# Minibinder against a Chloroflexota acetyltransferase, edit by edit

The target is an acetyltransferase from Chloroflexota (the sequence may be one domain of it).

Target sequence: MFTIQLLATTPSTTIHNGLIDLLIDSVEGGASVGFLSPLKRETANAFWQDMLREVGSSRVLLVATTEQSEVAGSVQLALGQKENGRHRAEVQKLLVHSRYRNLGLGRRLMGAIEIEARQRGITLLVLDTIEGEIAEQLYLKLGYVRVGEIPNYASFPNGRLWATVIFYKEL

Starting minibinder: MKLIDIDSYDEGDINFMLFYDERNGKYFIYVQKEGKKDYLVELDLPPEPSKEDLEKVREKIKEIYEKLK

A model of the two together, with the target as the first chain:
């Protein structure tokens, strides 16, 4: 059983360390989330510190924890900052720790971030994901509409380039 | 605000997710069926629902499923 919560600006040390572990696990597992492998803990810590400075203003962070307070996953919403774009947001960095995969957590995190977006008056979600990854099928099942792809957009942690696929969902 | 995912269910091709929104003290069912627009069903539940309260939620989910299937 998982609890999904909106993260406050200053998480406990347990949650903060869990987020570091989650990011490292994801990159070691081949996730294309902006890092090459190997990912050092100090680099992962700096990333989360940067993200946490935006939480509560331009960014929403949801964290999934176990009954033992282990971080099992996370997802973020980057809020539109321009006056003509406050109705839309970008879903970013859907992560599920390898120990907790195949338990429906990715779907639950997406449901939670979509509910949060609705409550904030957001009517359009945009995201992109690596073509052919399992997450693409999840987004289609969740009602996201495939727009198209951009070749050679991002690298996997091993440096290989891959196309990104752009999706949207009206809320 | 704290949006807490309490439980989720799959019934056929329909997914149901039970949430608590601390901002308004309300529980919701988030209903998702492929090919249909997602929606929320507001529930009248106490802050700490009993097993009996949760069984009523399961019955509500079955009712929604029968309408959508």
């Amino acid at each position: 059983m998982f609890t999904i919560q909106l993260l406050a600006t200053t998480p406990s040390t347990t949650i903060h360390n869990g987020l570091i572990d989650l990011l490292i696990d994801s990159v070691e597992g081949g996730a294309s989330v902006g890092f090459l492998s190997p990912l050092k803990r100090e680099t992962a810590n700096a990333f989360w510190q940067d993200m946490l400075r935006e939480v509560g203003s331009s960014r929403v962070l949801l964290v999934a924890t176990t009954e033992q307070s282990e971080v099992a996953g996370s997802v973020q919403l980057a809020l539109g900052q321009k006056e003509n774009g406050r109705h839309r947001a970008e879903v970013q960095k859907l992560l599920v720790h390898s120990r907790y995969r195949n338990l429906g957590l990715g779907r639950r995190l997406m449901g939670a971030i979509e509910i949060e977006a609705r409550q904030r008056g957001i009517t359009l979600l945009v995201l992109d994901t690596i073509e052919g990854e399992i997450a693409e099928q999840l987004y289609l099942k969740l009602g996201y509409v495939r727009v198209g792809e951009i070749p050679n957009y991002a690298s996997f942690p091993n440096g290989r380039l891959w196309a990104t696929v752009i999706f949207y969902k009206e809320l | 605000m704290k949006l807490i995912d309490i439980d989720s269910y799959d019934e056929g091709d329909i997914n149901f997710m039970l949430f608590y929104d601390e901002r308004n003290g309300k529980y919701f069912i988030y209903v998702q069926k492929e090919g249909k627009k997602d929606y929320l069903v507001e529930l009248d539940l106490p802050p700490e629902p009993s097993k009996e309260d949760l069984e009523k939620v399961r019955e509500k989910i079955k009712e929604i499923y029968e309408k959508l299937k």

Everything here, structures and outcomes alike, is computed rather than measured: each verdict reflects how favorably a structure prediction model judged the interface.

## Strands 1 to 3 and the loop at 23

Round 1 tries D5→E + F19→W on the starting design, which is the first incumbent. D5, on the binder's strand 1, forms a salt bridge with the target's R108. F19, on strand 2, rests against the target's I115. Incorporating D5→E + F19→W is predicted to reduce affinity, so the incumbent stays. The model can't place the variant reliably. E5 keeps the negative charge and W19 stays aromatic, so extra size is a possible culprit, but no contact proves it.

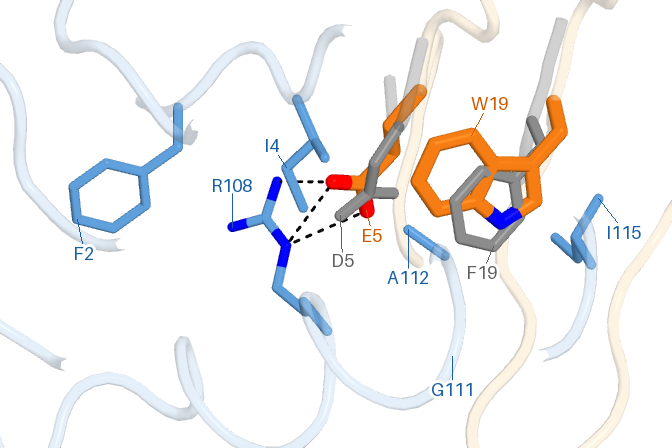
Close-up of D5→E and F19→W near the target's F2, R108, G111 and I115, with old side chains gray, new ones orange and target residues blue. Here and below, any dashes link polar atoms that lie close in one sampled model; the text follows the consensus of the predictions, so the two can differ.

Round 2 is S8→Q + M17→F + Y30→W. S8 has no steady target contact, while M17 lies against the target's R108 and G111. Y30, on strand 3, covers G111, I115 and R118 and hydrogen-bonds to E114. Entry S8→Q + M17→F + Y30→W — predicted effect: unfavorable for binding. The incumbent stays, and again there is no dependable pose. My guess is that W30 is too bulky for the spot Y30 fills, though the three edits can't be separated.

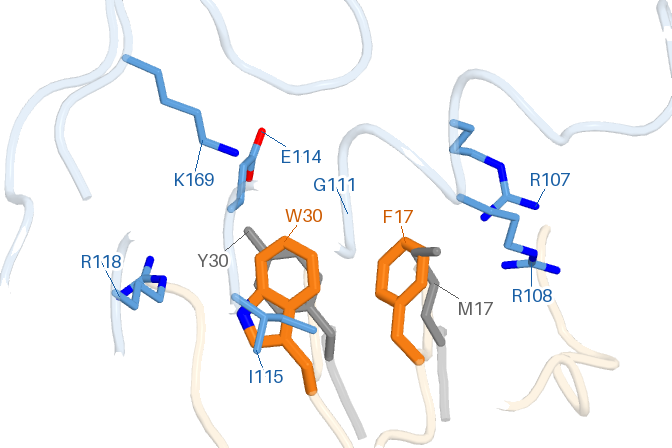
Close-up of M17→F and Y30→W, with the target's R107, R108, G111, E114, I115 and R118.

Round 3 takes F19→N + R23→L. F19 is still against the target's I115, and R23, in the loop after strand 2, has a salt bridge with the target's E116. Taken together, the F19→N + R23→L variant may well bind the target less tightly than the incumbent, by the model's estimate, and it is dropped. No placement is reliable. Small, polar N19 is probably a poor partner for greasy I115.

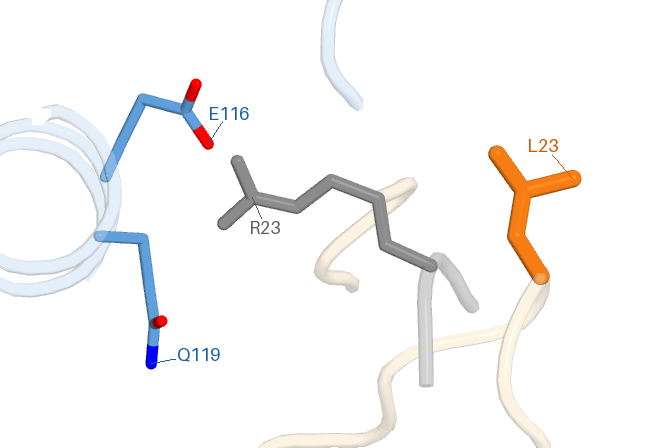
Close-up of R23→L laid onto the earlier design's pose, near the target's E116 and Q119.

Round 4 pairs D10→L with R23→S. D10, on strand 1, forms a salt bridge with the target's R107, and R23 has the one with E116. D10→L + R23→S leaves the design a weaker binder, by prediction, so the incumbent holds. The pose is uncertain, but L10 can't offer R107 a negative charge, which probably hurts.

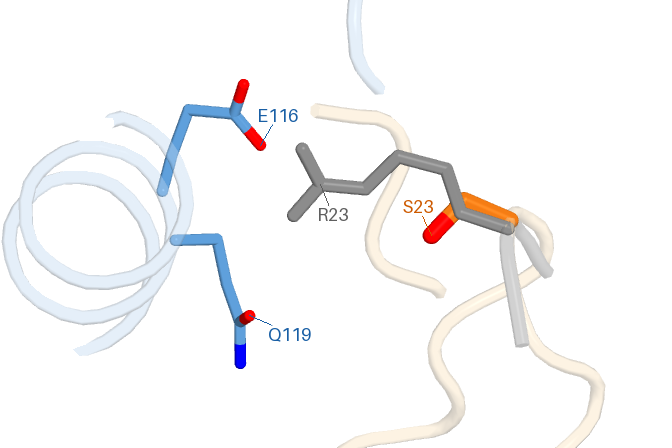
Close-up of R23→S laid onto the earlier design's pose, near the target's E116 and Q119.

Round 5 is D10→E + Y30→H, touching the R107 salt bridge and the tyrosine that sits over G111, I115 and R118 and bonds to E114. Basically, D10→E + Y30→H pushes predicted binding downward, and the incumbent stays. The variant has no trustworthy pose. E10 keeps the charge, so charge loss can't be the explanation there; H30 may simply cover less of the target than Y30 did.

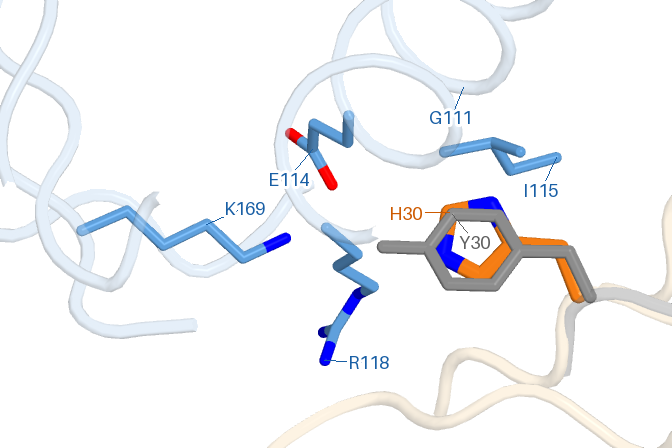
Close-up of Y30→H, with the target's G111, E114, I115, R118 and K169.

Round 6 combines I6→A + R23→K + Q32→V. I6 has no steady target contact, R23 pairs with the target's E116, and Q32 only grazes E114, L142 and K169. Incorporating I6→A + R23→K + Q32→V is predicted to reduce affinity by a wide margin. The incumbent stays, with no believable pose for the variant. K23 retains the positive charge, so the old contacts don't explain a drop this large.

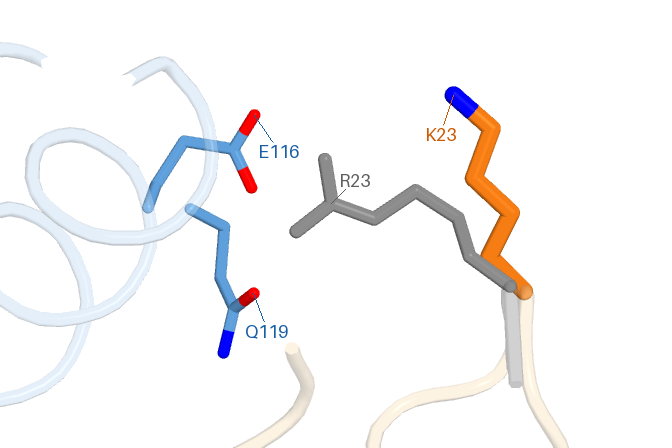
Close-up of R23→K laid onto the earlier design's pose, near the target's E116 and Q119.

## The 5/17 patch and the loop at 34

Round 7 is D5→S + M17→Q + E34→F. D5 holds its salt bridge with the target's R108, M17 lies on R108 and G111, and E34, in the loop after strand 3, touches nothing steadily. Entry D5→S + M17→Q + E34→F — predicted effect: strongly favorable for binding. All three edits carry forward in a new incumbent.

S5 now pairs backbone to backbone with the target's F2, and its backbone also hydrogen-bonds to R108. Q17's side chain hydrogen-bonds to the backbone of R107, and F34 sits on G143. The binder's M1 gains contact with L62 and I115, while R23 loses its salt bridge with E116. Serine's small size may let strand 1 sit closer, but the gain belongs to the trio, not to any one edit.

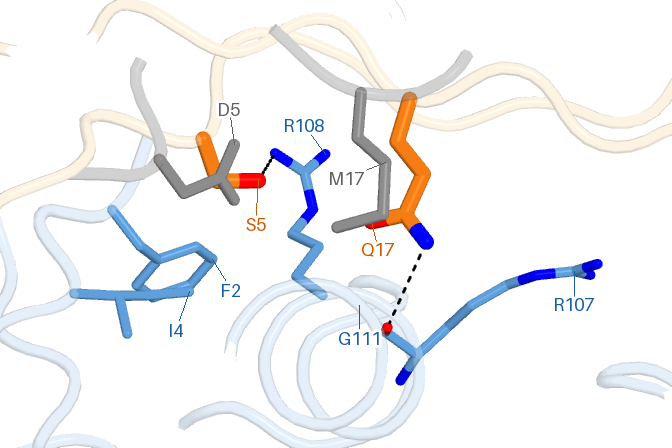
Close-up of D5→S and M17→Q, with the target's F2, I4, R107, R108 and G111.

Round 8 tests I6→M + L18→I. I6 only brushes the target's R108, and L18 has no steady contact. Taken together, the I6→M + L18→I variant may well bind the target less tightly than the incumbent, the model suggests. It is not kept. M6 does reach the target's M1, and I18 still touches nothing, but F34 loses its contact with G143. That loss may contribute; nothing shows how either edit would cause it.

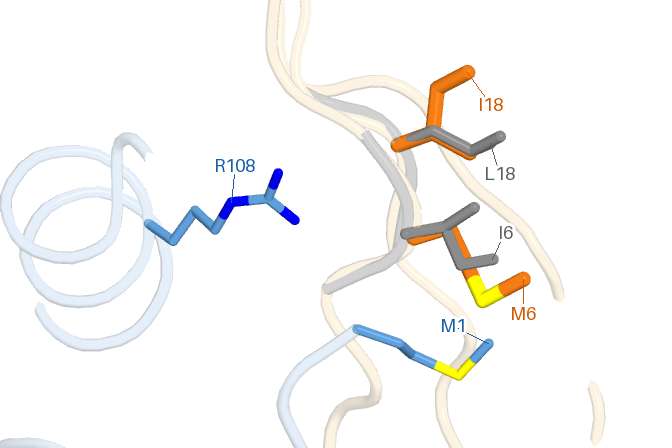
Close-up of I6→M and L18→I, with the target's M1 and R108.

Round 9 is I6→Q + Y30→D. I6 is the same light contact with R108, and Y30 covers the target's G111 and I115 while bonding to E114. I6→Q + Y30→D leaves the design a far weaker binder, by prediction, and the incumbent stays. No pose is dependable, but D30 would put a negative charge near negative E114, a likely problem.

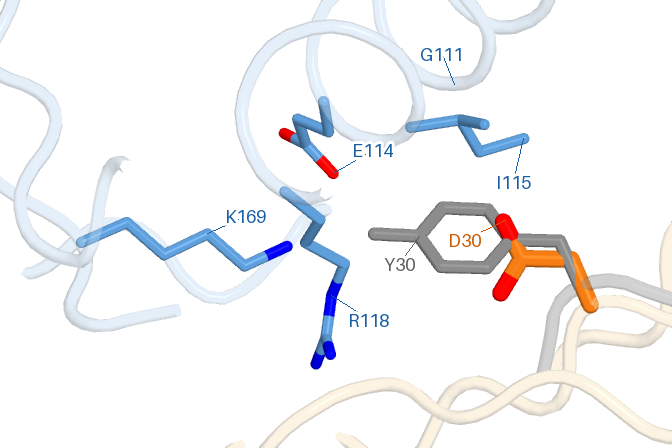
Close-up of Y30→D laid onto the earlier design's pose, with the target's G111, E114, I115, R118 and K169.

Round 10 brings S5→K + D7→L + D44→L. S5 has its bonds to the target's F2 and R108, D7 just brushes R108, and D44 has no steady contact. Basically, S5→K + D7→L + D44→L pushes predicted binding sharply downward. The incumbent is unchanged and the variant's pose is unreliable. K5 would bring a positive charge up to positive R108, which probably doesn't help.

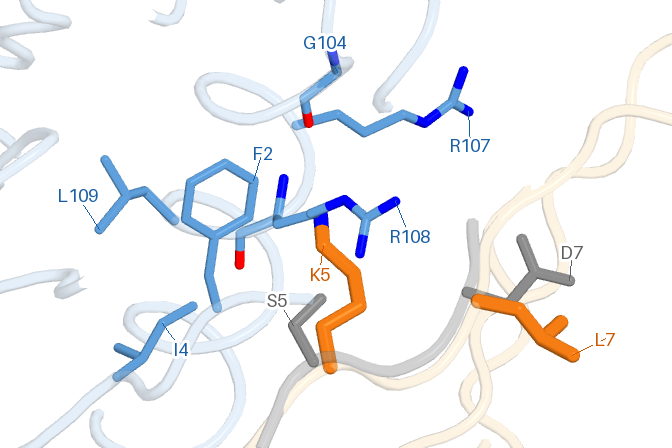
Close-up of S5→K and D7→L laid onto the earlier design's pose, with the target's F2, I4, G104, R107 and R108.

Round 11 is D10→N + N15→L + Q17→Y, all three at residues that engage the target's R107: D10 by salt bridge, N15 by a hydrogen bond and Q17 by a side-chain bond to its backbone. Incorporating D10→N + N15→L + Q17→Y is predicted to reduce affinity greatly, so the incumbent stays. There is no firm pose. N10 has no charge to give R107, a plausible part of the loss.

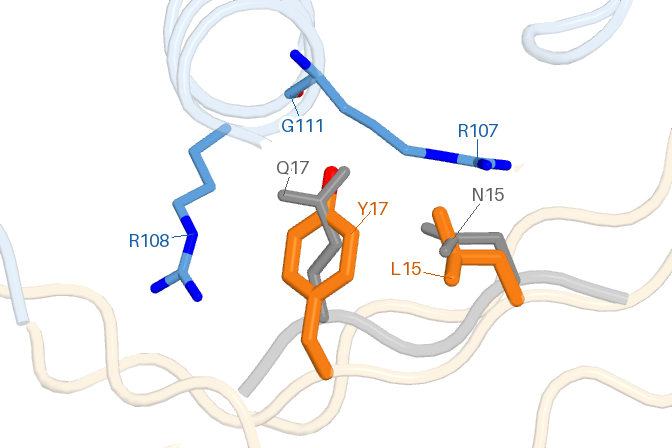
Close-up of N15→L and Q17→Y laid onto the earlier design's pose, with the target's R107, R108 and G111.

Round 12 tries S5→A + D10→S + F19→I. S5 bonds to the target's F2 and R108, D10 pairs with R107, and F19 rests on I115. Entry S5→A + D10→S + F19→I — predicted effect: strongly unfavorable for binding. The incumbent holds, with no solid pose for the variant. S10, like N10, lacks the charge that R107 was paired with, though the other two edits may matter as much.

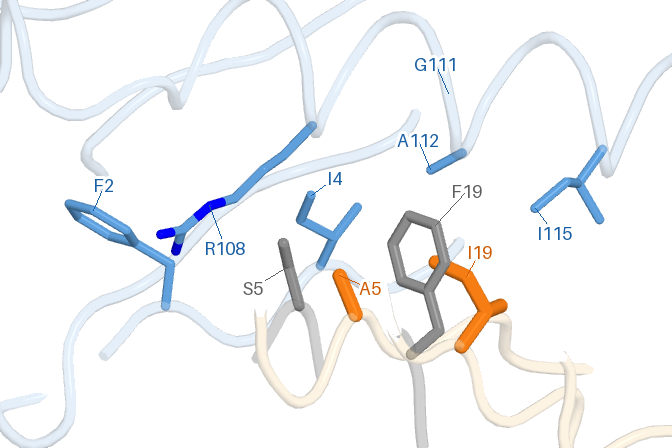
Close-up of S5→A and F19→I, with the target's F2, I4, R108, G111, A112 and I115.

## The length of strand 1, from residue 1 to 10

Round 13 is I4→T + S8→W. I4 rests on the target's M1, and S8 only skims R107 and R108. Taken together, the I4→T + S8→W variant may well bind the target more tightly than the incumbent, by prediction. Both edits carry forward.

T4 keeps the contact with the target's M1, while W8 now lies against G104, R107 and R108. Elsewhere, D10 adds a salt bridge with K141, F19 reaches G111, and F34 reaches V145. The broad aromatic surface of W8 probably suits the two arginine side chains, but I4→T was not tested separately.

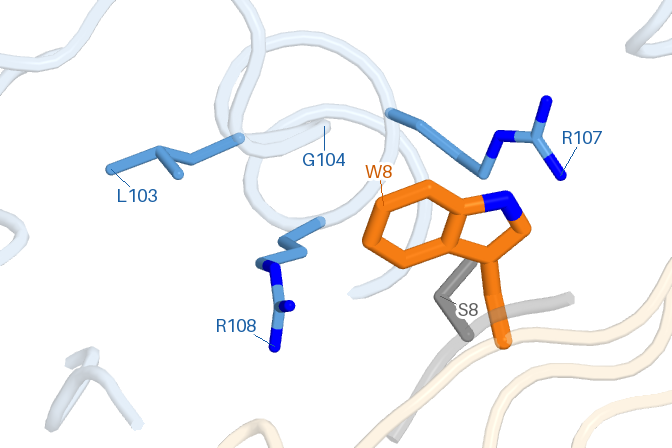
Close-up of S8→W, with the target's L103, G104, R107 and R108.

Round 14 is S5→W + D10→W. S5 bonds to the target's F2 and R108, and D10 now has salt bridges with both R107 and K141. S5→W + D10→W leaves the design a far weaker binder, the model predicts. The incumbent stays, and the pose can't be trusted. W10 is neutral, so two positive target residues would lose their partner.

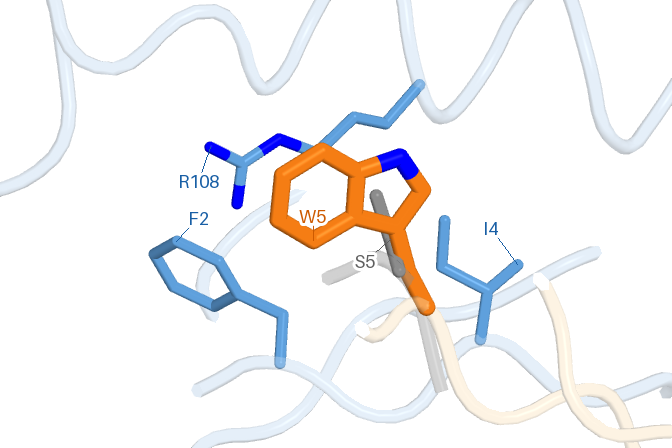
Close-up of S5→W, with the target's F2, I4 and R108.

Round 15 is T4→I + S5→I, which puts the original residue back at position 4. T4 touches the target's M1, and S5 has its bonds to F2 and R108. Basically, T4→I + S5→I pushes predicted binding far downward, and the incumbent stays. The whole pose shifts: I4 has only slight contact with the target's T3 and I4, and I5 lies on I4 and A112. R23 regains its salt bridge with E116, but S5's bonds are gone. Bulky I5 may not fit where small S5 did.

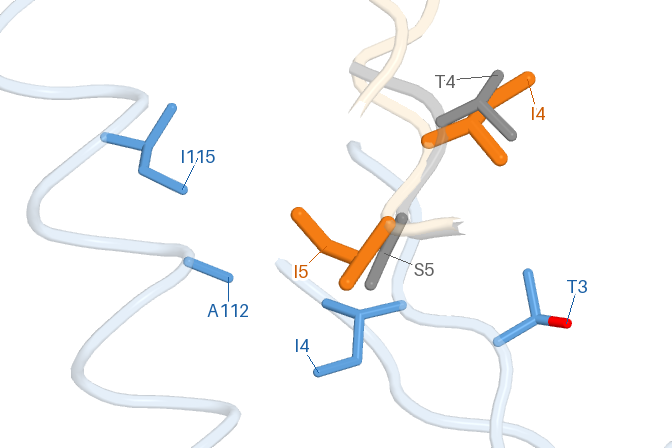
Close-up of T4→I and S5→I, with the old binder laid onto the new pose, near the target's T3, I4, A112 and I115.

Round 16 is L3→R + Q17→R + D38→L. L3 pairs backbone to backbone with the target's I4, Q17 bonds to R107's backbone, and D38, in the loop before strand 4, has salt bridges with R118 and K169 despite sitting near negative E114. Incorporating L3→R + Q17→R + D38→L is predicted to reduce affinity severely. The incumbent stays, and the variant has no clear pose. L38 can't pair with R118 or K169, which is one likely cost.

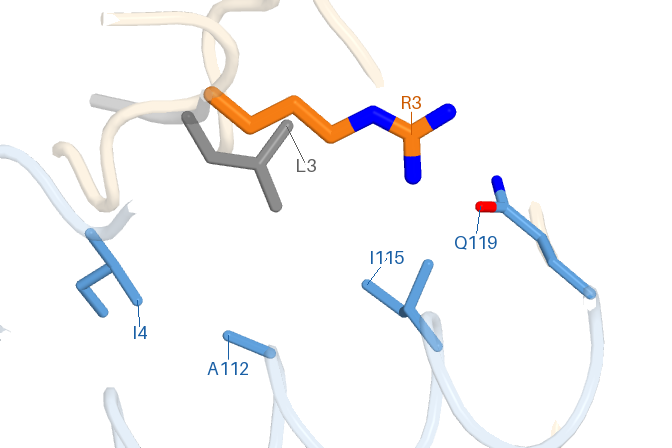
Close-up of L3→R laid onto the earlier design's pose, with the target's I4, A112, I115 and Q119.

Round 17 is M1→F + Q17→L + E22→Q. M1 pairs with L6's backbone and covers the target's L62, A112, I115 and E116; Q17 bonds to R107's backbone; E22 has slight contact with T3. Entry M1→F + Q17→L + E22→Q — predicted effect: strongly unfavorable for binding. The incumbent stays. F1 keeps the backbone pairing but loses A112 and I115, and Q22 touches nothing steadily. L17 still rests on R107, but its side chain can't hydrogen-bond, a likely part of the loss.

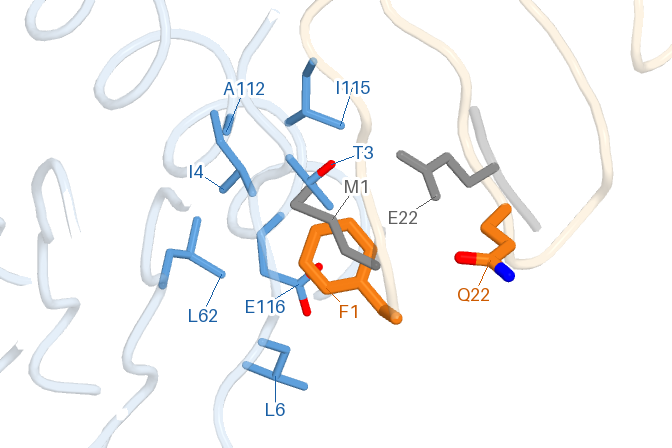
Close-up of M1→F and E22→Q, with the target's T3, L6, L62, A112, I115 and E116.

Round 18 is L3→V + D38→P. L3 has its backbone pairing with the target's I4, and D38 its salt bridges with R118 and K169. Taken together, the L3→V + D38→P variant may well bind the target far less tightly than the incumbent, by prediction, so it is dropped. The pose is unreliable. P38, like L38, has no charge for R118 and K169; the contacts say little about V3.

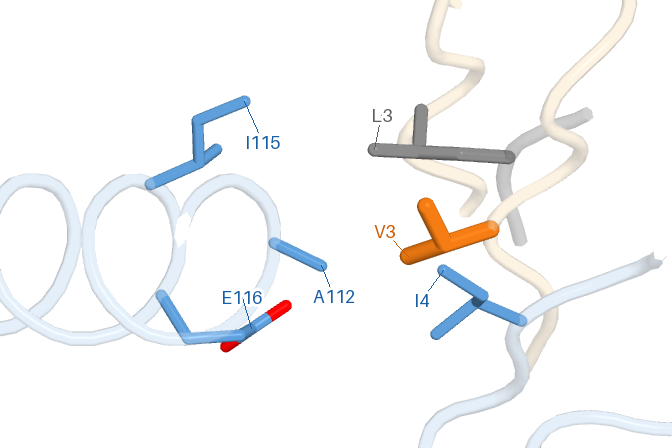
Close-up of L3→V, with the target's I4, A112, I115 and E116.

Round 19 is W8→A + D10→K. W8 covers the target's G104, R107 and R108, and D10 has its salt bridges with R107 and K141. W8→A + D10→K leaves the design a much weaker binder, by prediction, and the incumbent stays. A8 and K10 make only marginal contact, and D38 loses its salt bridge with R118. K10 probably repels the positive residues that D10 attracted.

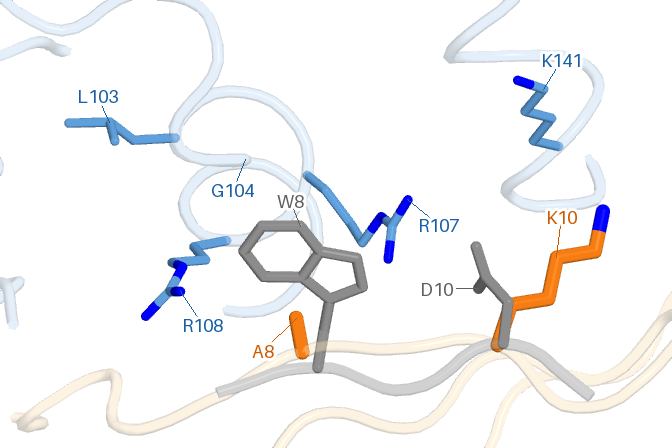
Close-up of W8→A and D10→K, with the target's L103, G104, R107, R108 and K141.

The overall best is therefore the round 13 design, which carries D5→S, M17→Q, E34→F, I4→T and S8→W and is predicted to bind far better than the start.

Final sequence: MKLTSIDWYDEGDINFQLFYDERNGKYFIYVQKFGKKDYLVELDLPPEPSKEDLEKVREKIKEIYEKLK

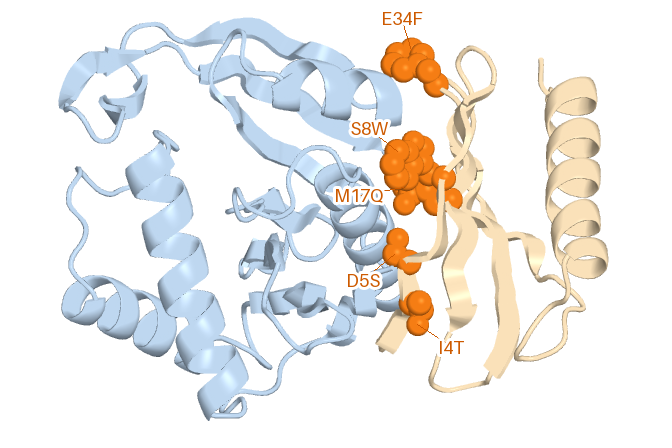
The whole final complex, with the target pale blue, the binder pale orange and the side chains that differ from the start as orange spheres.

## What this target wants from a binder

The predictions favor a strand 1 that lies along the target's first strand, with M1, L3 and S5 pairing to its backbone. Position 5 favors a small, polar serine: A, I, K and W all came with large predicted losses, though always in company.

Next to the target's R107, R108 and K141, the predictions favor an acid at 10 and a broad aromatic at 8. No replacement for D10 was kept, not even E, so the shorter acid looks like the safer choice. At 17, glutamine that can reach R107's backbone is favored; F, Y, L and R all sat in losing rounds.

Over the target's helix, the predictions favor F19 against G111 and I115, and Y30 where it can also bond to E114. Avoid a negative charge at 30. D38 is worth keeping for R118 and K169, and F34 appears useful against G143 and V145, though it was never tested alone.

The R23 salt bridge with E116 looks expendable, since the biggest predicted gain came as it disappeared. Residues with little target contact still deserve care: every round that changed I6 lost ground. Because no edit was ever tried singly, all of these are leanings, not proofs.